The target is a bacterial 2Fe-2S iron-sulfur cluster binding domain-containing protein.

Target sequence: MSTLRFKPSGKVLDVPKGTLLIDAIRSAGLPIASACGDELVCAKCGVRVLEGRVTRESPVERDTKRRNRVPPELRLACALRVHNDLIISADYWGSDS

Starting antibody Fv, with heavy (HC) and light (LC) chains each numbered sequentially: VH: QVQLKESGPGLVAPSQSLSITCTVSGFSSILYFDNWVRQPPGKGLEWLGMIKYDGDTYYNSALKSRLSISKDNSKSQVFLKMNSLHTDDTARYYCARLDSEGEMYWGQGTTLTVSS VL: DIQMTQSPASLSASVGETVTITCRASGNIDDDFAWYQQKQGKSPQLLVYYADNLADGVPSRFSGSGSGTQYSLKINSLQPEDFGSYYCQHYDDTPWTFGGGTKLEIK

Predicted starting complex, target first:
């Protein structure tokens, strides 16, 4: 199990290691900009990894971010799996509270 | 489970063309690069080229003039075509899929023999 | 194009020994670097990705290290099933390339 902490909400969720990050976010009930079917997931699922270790961007993730003009500091929640405890934020989680 | 399987002609005469099909199953993401790699008998691995999920293709510089990679997403298939075959093209041909996390999934490979 | 120089080309070792295989990239590949194992008659299998991450199911006696242009695969306490060929590969900018391979023979 790995512990996810979401900011600014303060929600905490434990998930099995290897869980896809976008699925974990949905399980926490947080809005993820997932008007994304397969075509749009990569443009709008950007998150910030504030703390914790994640895999480096694969060539696939880097190519997707470049094509969709995703800011380089964001990671795609559809491209990451949870292997360690993480603290995660997204610009669209805090701006509405 | 992700599975890749190559299917090809087995034996082809010199100067003719090779066509190999890779069929992929058990993969749910649209984000991947599909690669072709070959291995001559008793020799090392040689990257031939790739097709990205959006259809863009890239090739080994030395072989580019003879190679074509394409795909049919509706059938989950990737195709390798190589023209003007030589006996030196005798090898085991693999397809391999790179996923969004950097994992590489390999097929079993299919043997091509180029012989007169 | 980035070339991968792998050494040694062949290596003989006894069960229980520790061996190291090295690979040098002709330019920086940003740790987009993998090690593969290929047993006789089988497909290559991923051992290490991102230079130092073990693939699922790979024994902990394997470890990858390195950065930039210099990379190593270390096998501690060599076992009979480790016999086979090993290849490095970069997957940074295309074209992607493999090292020439290392044939590991168990004495």
């Amino acid at each position: 199990m790995s512990t996810l902490r979401f900011k600014p909400s303060g929600k905490v969720l434990d998930v099995p290691k290897g869980t896809l990050l976008i699925d974990a976010i949905r399980s926490a009930g947080l809005p993820i900009a997932s008007a994304c079917g397969d075509e749009l997931v990569c443009a709008k699922c950007g998150v910030r990894v504030l703390e914790g270790r994640v895999t480096r961007e694969s060539p696939v993730e880097r190519d997707t971010k470049r094509r969709n003009r995703v800011p380089p500091e964001l990671r795609l929640a559809c491209a990451l799996r949870v292997h360690n405890d993480l603290i995660i934020s997204a610009d669209y989680w805090g701006s509405d509270s | 489970q992700v599975q890749l399987k190559e299917s090809g002609p087995g034996l082809v005469a010199p100067s003719q063309s090779l066509s190999i099909t890779c069929t992929v199953s058990g993969f749910s993401s649209i984000l991947y690069f599909d690669n072709w790699v070959r291995q001559p008998p008793g020799k090392g691995l040689e990257w031939l080229g790739m097709i990205k999920y959006d259809g863009d293709t890239y090739y080994n510089s030395a072989l580019k003039s003879r190679l074509s990679i394409s795909k049919d997403n509706s059938k989950s298939q990737v195709f390798l075509k190589m023209n003007s075959l030589h006996t030196d093209d005798t090898a085991r041909y693999y397809c391999a899929r790179l996923d969004s996390e950097g994992e590489m999934y390999w097929g079993q490979g299919t043997t091509l023999t180029v012989s007169s | 194009d980035i070339q991968m120089t792998q050494s040694p080309a062949s290596l003989s070792a006894s069960v229980g020994e520790t061996v190291t295989i090295t690979c040098r990239a002709s330019g920086n590949i940003d740790d987009d670097f993998a090690w593969y194992q290929q047993k006789q008659g089988k497909s290559p299998q991923l051992l290490v990705y991102y230079a130092d991450n073990l693939a699922d199911g790979v024994p902990s006696r394997f470890s990858g290290s390195g950065s930039g242009t210099q990379y190593s695969l270390k096998i501690n306490s060599l076992q009979p099933e480790d016999f086979g060929s090993y290849y490095c590969q970069h997957y940074d900018d295309t074209p992607w390339t493999f090292g020439g391979g290392t044939k590991l023979e168990i004495k």

Every structure and change in binding described here is a prediction, not a measurement.

## Step 1: HC F33M

HC F33, in CDR-H1, rests against target P59, V60 and D63. Does methionine here favour or disfavour complex formation?

Formation is predicted to be disfavoured, and the starting design remains the reference. No reliable pose emerges, perhaps because this interface needs the rigid ring's support.

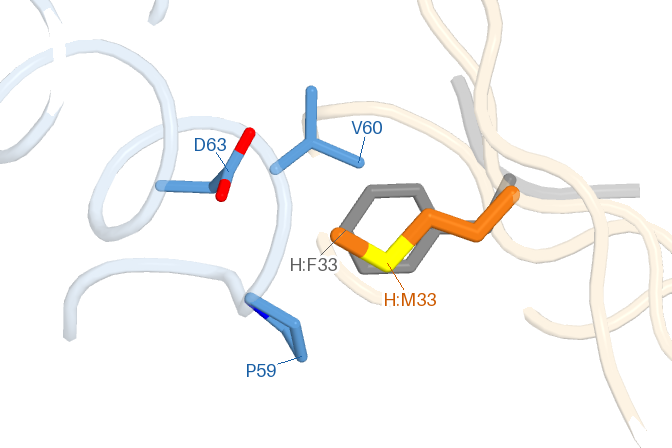
HC F33M beside target P59, V60 and D63, with the old side chain gray, the new one orange and target residues blue. Only one of the repeated predictions is pictured each time, with dashes for its possible hydrogen bonds; the discussion ignores those that don't recur across predictions.

## Step 2: HC Y32P and LC D92S

HC Y32 grazes target V60, and LC D92 grazes target R62. With proline and serine respectively, where does the variant stand?

It falls behind the reference in predicted binding, with no dependable pose. Proline may distort CDR-H1, but neither mutation can be blamed alone.

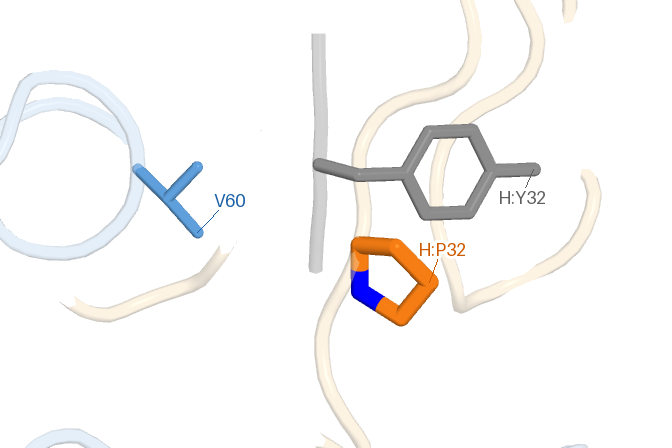
HC Y32P with target V60.

## Step 3: HC Y32T and LC P95S

HC Y32 only brushes target V60, while LC P95 has no stable target contact. How do threonine and serine, respectively, affect the binder?

It is expected to outperform the reference, and both mutations are carried forward. Neither position gains contacts, but HC E101 now meets target A79, and LC D93 forms a salt bridge with target R66 while nearing the like-charged target D63. LC Y50 loses its packing against target E57. The benefit may come indirectly from loop adjustments, through either mutation or both.

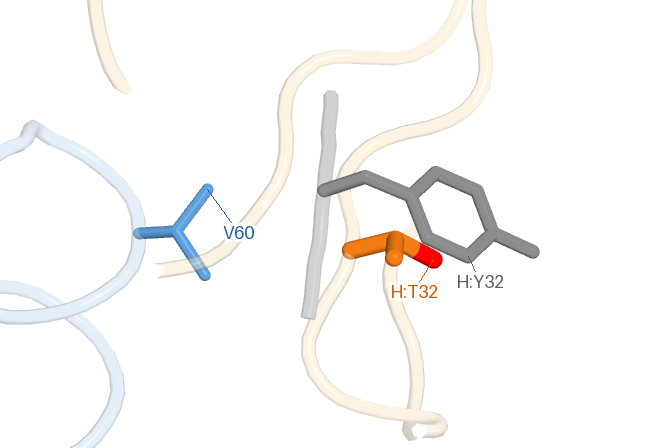
HC Y32T with target V60.

## Step 4: LC F33L

LC F33, in CDR-L1, makes no lasting contact with the target. What's the verdict on leucine?

Neutral: predicted binding is about the same, and phenylalanine stays. Leucine does not engage the target either, which probably explains the tolerance.

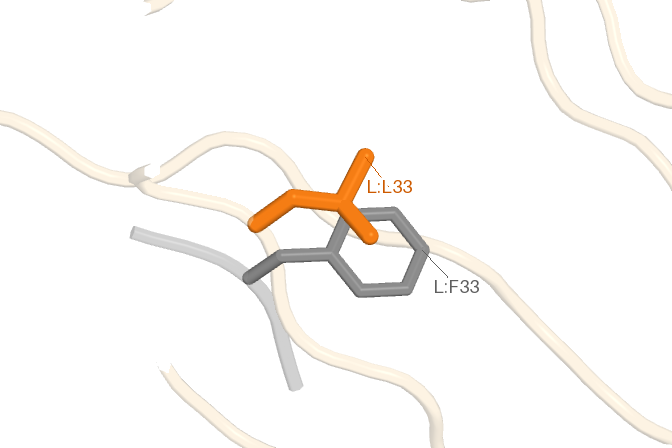
LC F33L, with no target residue near enough to draw.

## Step 5: HC D54S

HC D54, in CDR-H2, forms a salt bridge with target R67. Is complex formation favoured or disfavoured by serine?

It is strongly disfavoured in the prediction, and the binder cannot be placed with confidence. Serine is uncharged, so losing the attraction to arginine is the likely cause.

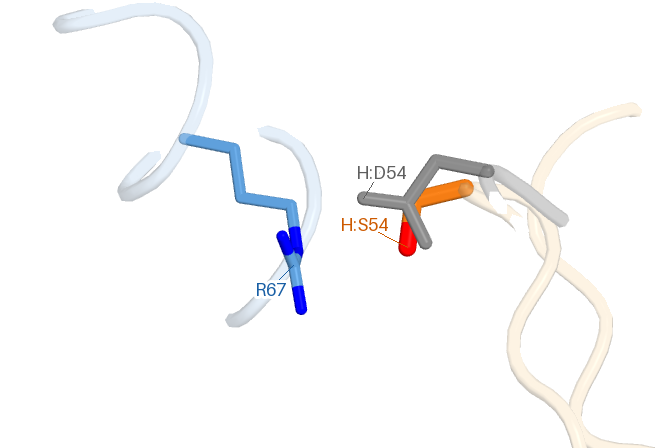
HC D54S laid onto the reference pose, with target R67.

## Step 6: HC F33V

The HC F33 ring covers target P59, V60 and D63. Where does a valine variant stand relative to the reference?

Far behind in modelled binding, without a trustworthy pose. Short, branched valine probably cannot reach across this patch of helix.

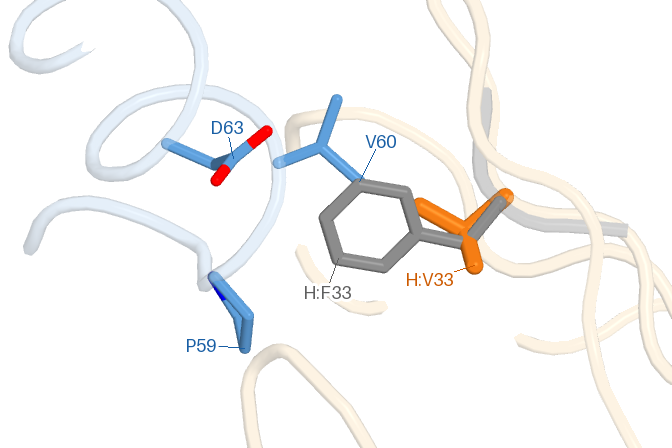
HC F33V laid onto the reference pose, with target P59, V60 and D63.

## Step 7: LC D32Y

LC D32, in CDR-L1, touches target P59 and forms a salt bridge with target R62. How does tyrosine compare?

The variant is predicted to outperform the reference and replaces it. Tyrosine lies against target R56, P59 and R62, and hydrogen-bonds to target R62 and the E57 backbone. HC Y53 and HC S100 gain packing against target V60, and LC D30 gains a backbone hydrogen bond to target R56. The broader contact seems to outweigh the lost salt bridge.

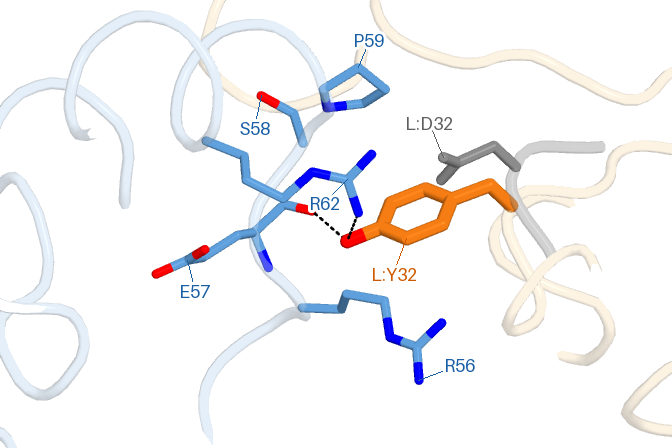
LC D32Y with target R56, E57, S58, P59 and R62.

## Step 8: HC L98V

HC L98, in CDR-H3, sits against target P59 and V60. What's the verdict on valine?

Unfavourable, with weaker predicted binding. Valine keeps target V60 but loses P59, probably because it is too short. Also lost are HC I30's contact with target E39, HC S100's with target V60, and HC Y53's hydrogen bond to the target T64 backbone.

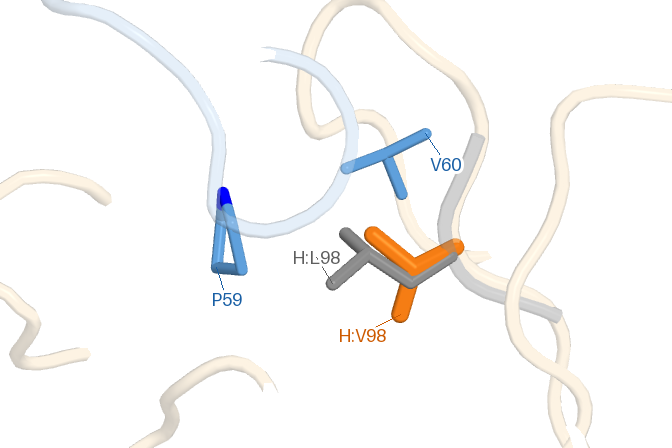
HC L98V with target P59 and V60.

## Step 9: LC Y32K

LC Y32 engages target R56, E57, P59 and R62. Does lysine favour or disfavour the complex?

The complex is predicted to be disfavoured. The ring's packing and hydrogen bonds vanish, and a positive charge sits near target R62. HC I30, HC S100 and LC D30 also lose contacts. Repulsion probably compounds the loss of aromatic surface.

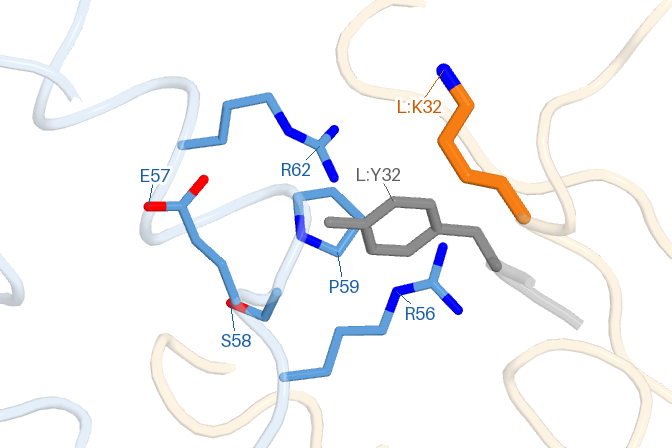
LC Y32K with target R56, E57, S58, P59 and R62.

## Step 10: LC D30Q

LC D30 hydrogen-bonds through its backbone to target R56. Where does glutamine leave the binder?

Level with the reference in computed binding, so aspartate stays. The bond persists, suggesting that it needs no negative side chain.

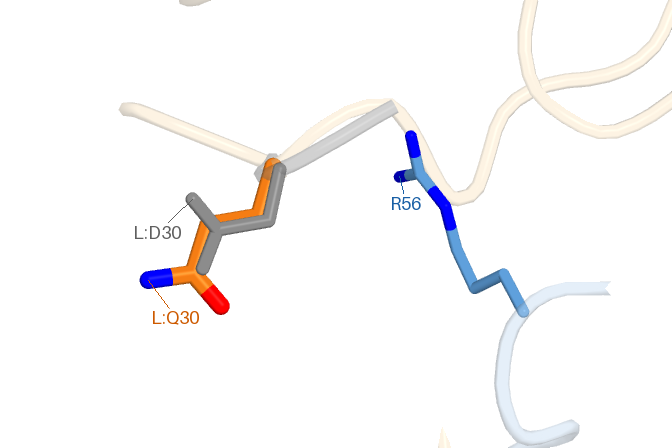
LC D30Q with target R56.

## Step 11: HC S100V

HC S100, in CDR-H3, touches target V60 and makes a backbone hydrogen bond to target S58. How does valine affect the binder?

It is expected to outperform the reference, and the mutation is kept. Valine preserves both contacts and adds packing against target E61 and A79, although LC Y50 loses its hydrogen bond to the target R56 backbone. The extra nonpolar bulk probably fills space that serine leaves open.

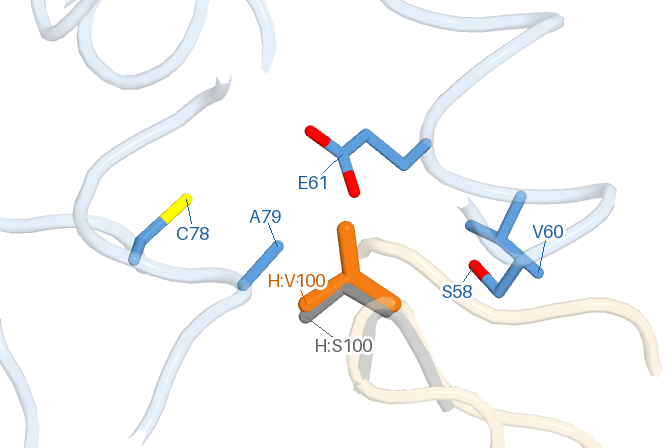
HC S100V with target S58, V60, E61, C78 and A79.

## Step 12: HC L98E and LC D52S

HC L98 presses against target P59 and V60, while LC D52, in CDR-L2, has no persistent target contact. What's the verdict on glutamate and serine, respectively?

Very unfavourable: predicted binding is much weaker, and no reliable pose is found. Burying a charge against nonpolar residues is a plausible cause, though the two mutations are not tested separately.

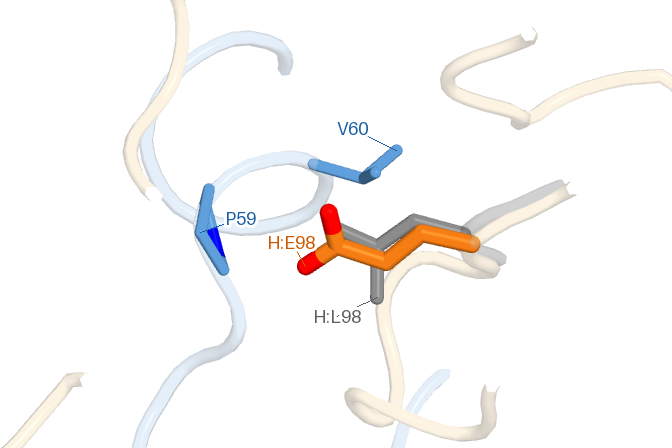
HC L98E laid onto the reference pose, with target P59 and V60.

## Step 13: LC D30S

LC D30 still makes its backbone hydrogen bond to target R56. Is complex formation favoured or disfavoured by serine?

Neither, according to the prediction, and the reference stands. The bond disappears, as does LC Y32's packing against target R56, so these contacts appear dispensable here.

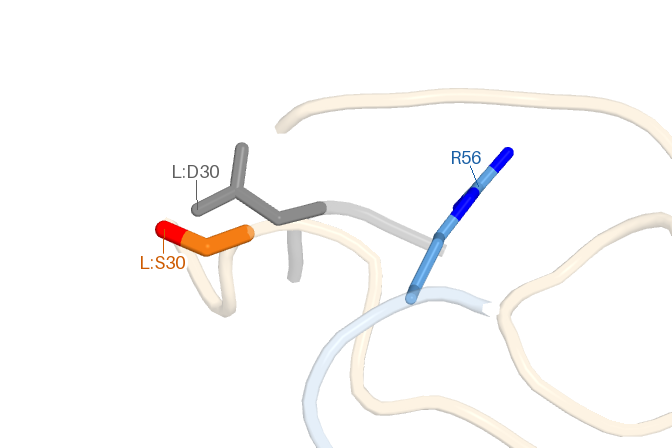
LC D30S with target R56.

## Step 14: HC F33M

HC F33 still covers target P59, V60 and D63. Where does methionine stand against the current reference?

About level in predicted binding, and phenylalanine is retained. Methionine reaches the same residues. HC I30 gains contact with target G37 and LC D93 with target D63, while HC Y53 loses contacts with target V60 and T64. Mutations adopted since step 1 may let the interface accommodate a more flexible side chain.

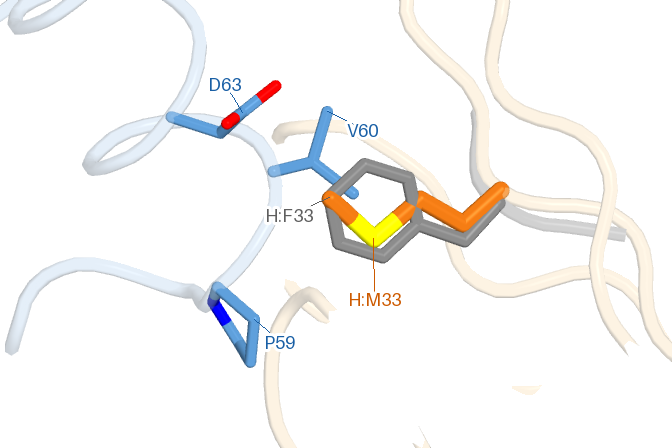
HC F33M with target P59, V60 and D63.

## Step 15: HC F33Y

How does adding a hydroxyl to HC F33, over target P59, V60 and D63, affect the binder?

It is expected to match the reference, which is unchanged. Tyrosine hydrogen-bonds to target D63 but gives up target P59. HC K52 and HC Y53 each lose a contact with target D63, and HC Y53 also leaves target V60. HC V100 gains packing against target C78, and LC D93 against target D63. Gains and losses seem to cancel.

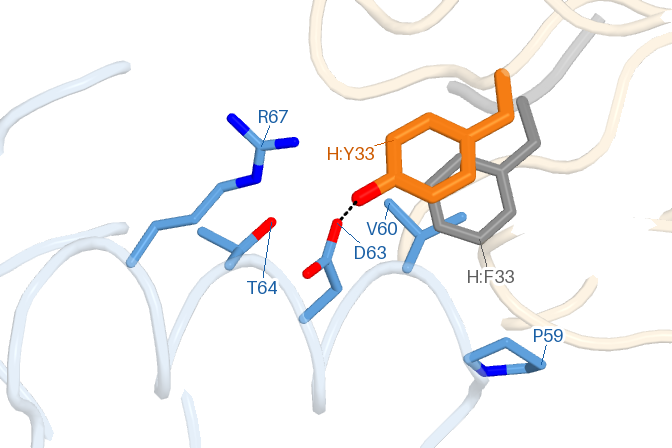
HC F33Y with target P59, V60, D63, T64 and R67.

## Step 16: HC D99A and HC G102R

In CDR-H3, HC D99 skims target S58 and V60, and HC G102 skims target S58. What's the verdict on alanine and arginine, respectively?

Very unfavourable, with far weaker predicted binding. The light contacts remain, with arginine also brushing target T55, so they do not explain the drop. Either mutation might disturb the loop's shape or charge balance.

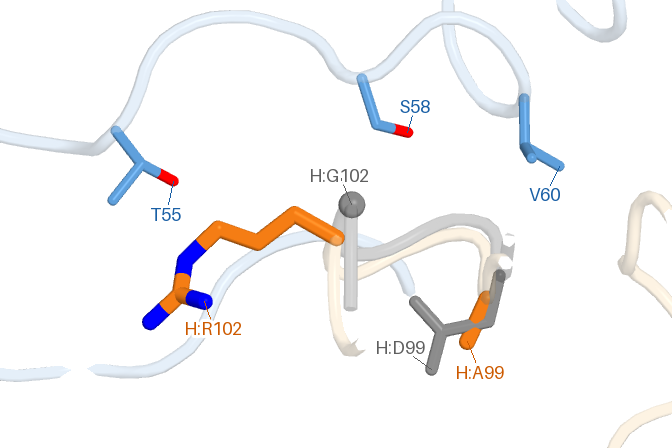
HC D99A and HC G102R with target T55, S58 and V60.

## What this target wants

The best design comes from step 11 and carries HC Y32T, HC S100V, LC D32Y and LC P95S. It is predicted to bind far better than the start, with a confidently modelled interface.

Final sequence: VH: QVQLKESGPGLVAPSQSLSITCTVSGFSSILTFDNWVRQPPGKGLEWLGMIKYDGDTYYNSALKSRLSISKDNSKSQVFLKMNSLHTDDTARYYCARLDVEGEMYWGQGTTLTVSS VL: DIQMTQSPASLSASVGETVTITCRASGNIDDYFAWYQQKQGKSPQLLVYYADNLADGVPSRFSGSGSGTQYSLKINSLQPEDFGSYYCQHYDDTSWTFGGGTKLEIK

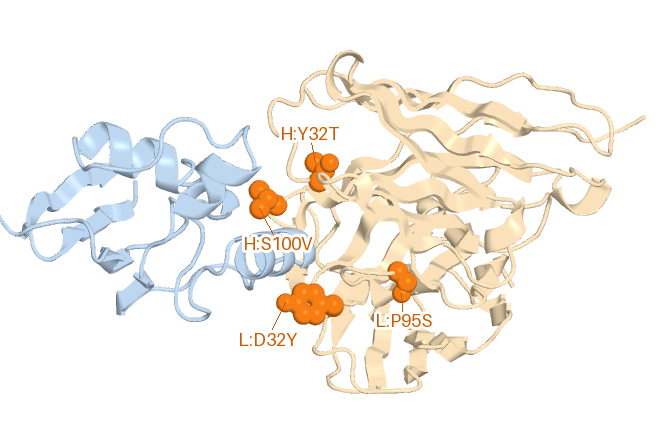
The final complex, with the target pale blue, the binder pale orange and side chains that differ from the start as orange spheres.

The predictions favour covering target P59 and V60 with side chains that are long enough and largely nonpolar: leucine at HC 98 and phenylalanine at HC 33, where tyrosine or methionine also serves in the final background. Beside this core, they favour valine at HC 100, reaching target E61 and A79, and tyrosine at LC 32, against target P59 and R62. HC T32 and LC S95 are supported only as a pair.

Complementary charges surround the core: HC K52 with target D63, HC E101 with target R81, and LC D93 with target R66. HC Y53 adds hydrogen bonds to target D63 and T64. Aspartate is strongly preferred to serine at HC 54, although its salt bridge to target R67 is not among the final contacts. LC 30 and LC 33 tolerate the mutations tried.

The predictions argue against valine at HC 33 or HC 98, and against lysine beside target R62. Proline at HC 32, glutamate at HC 98, alanine at HC 99 and arginine at HC 102 also warrant caution, though each appears only in a double mutant.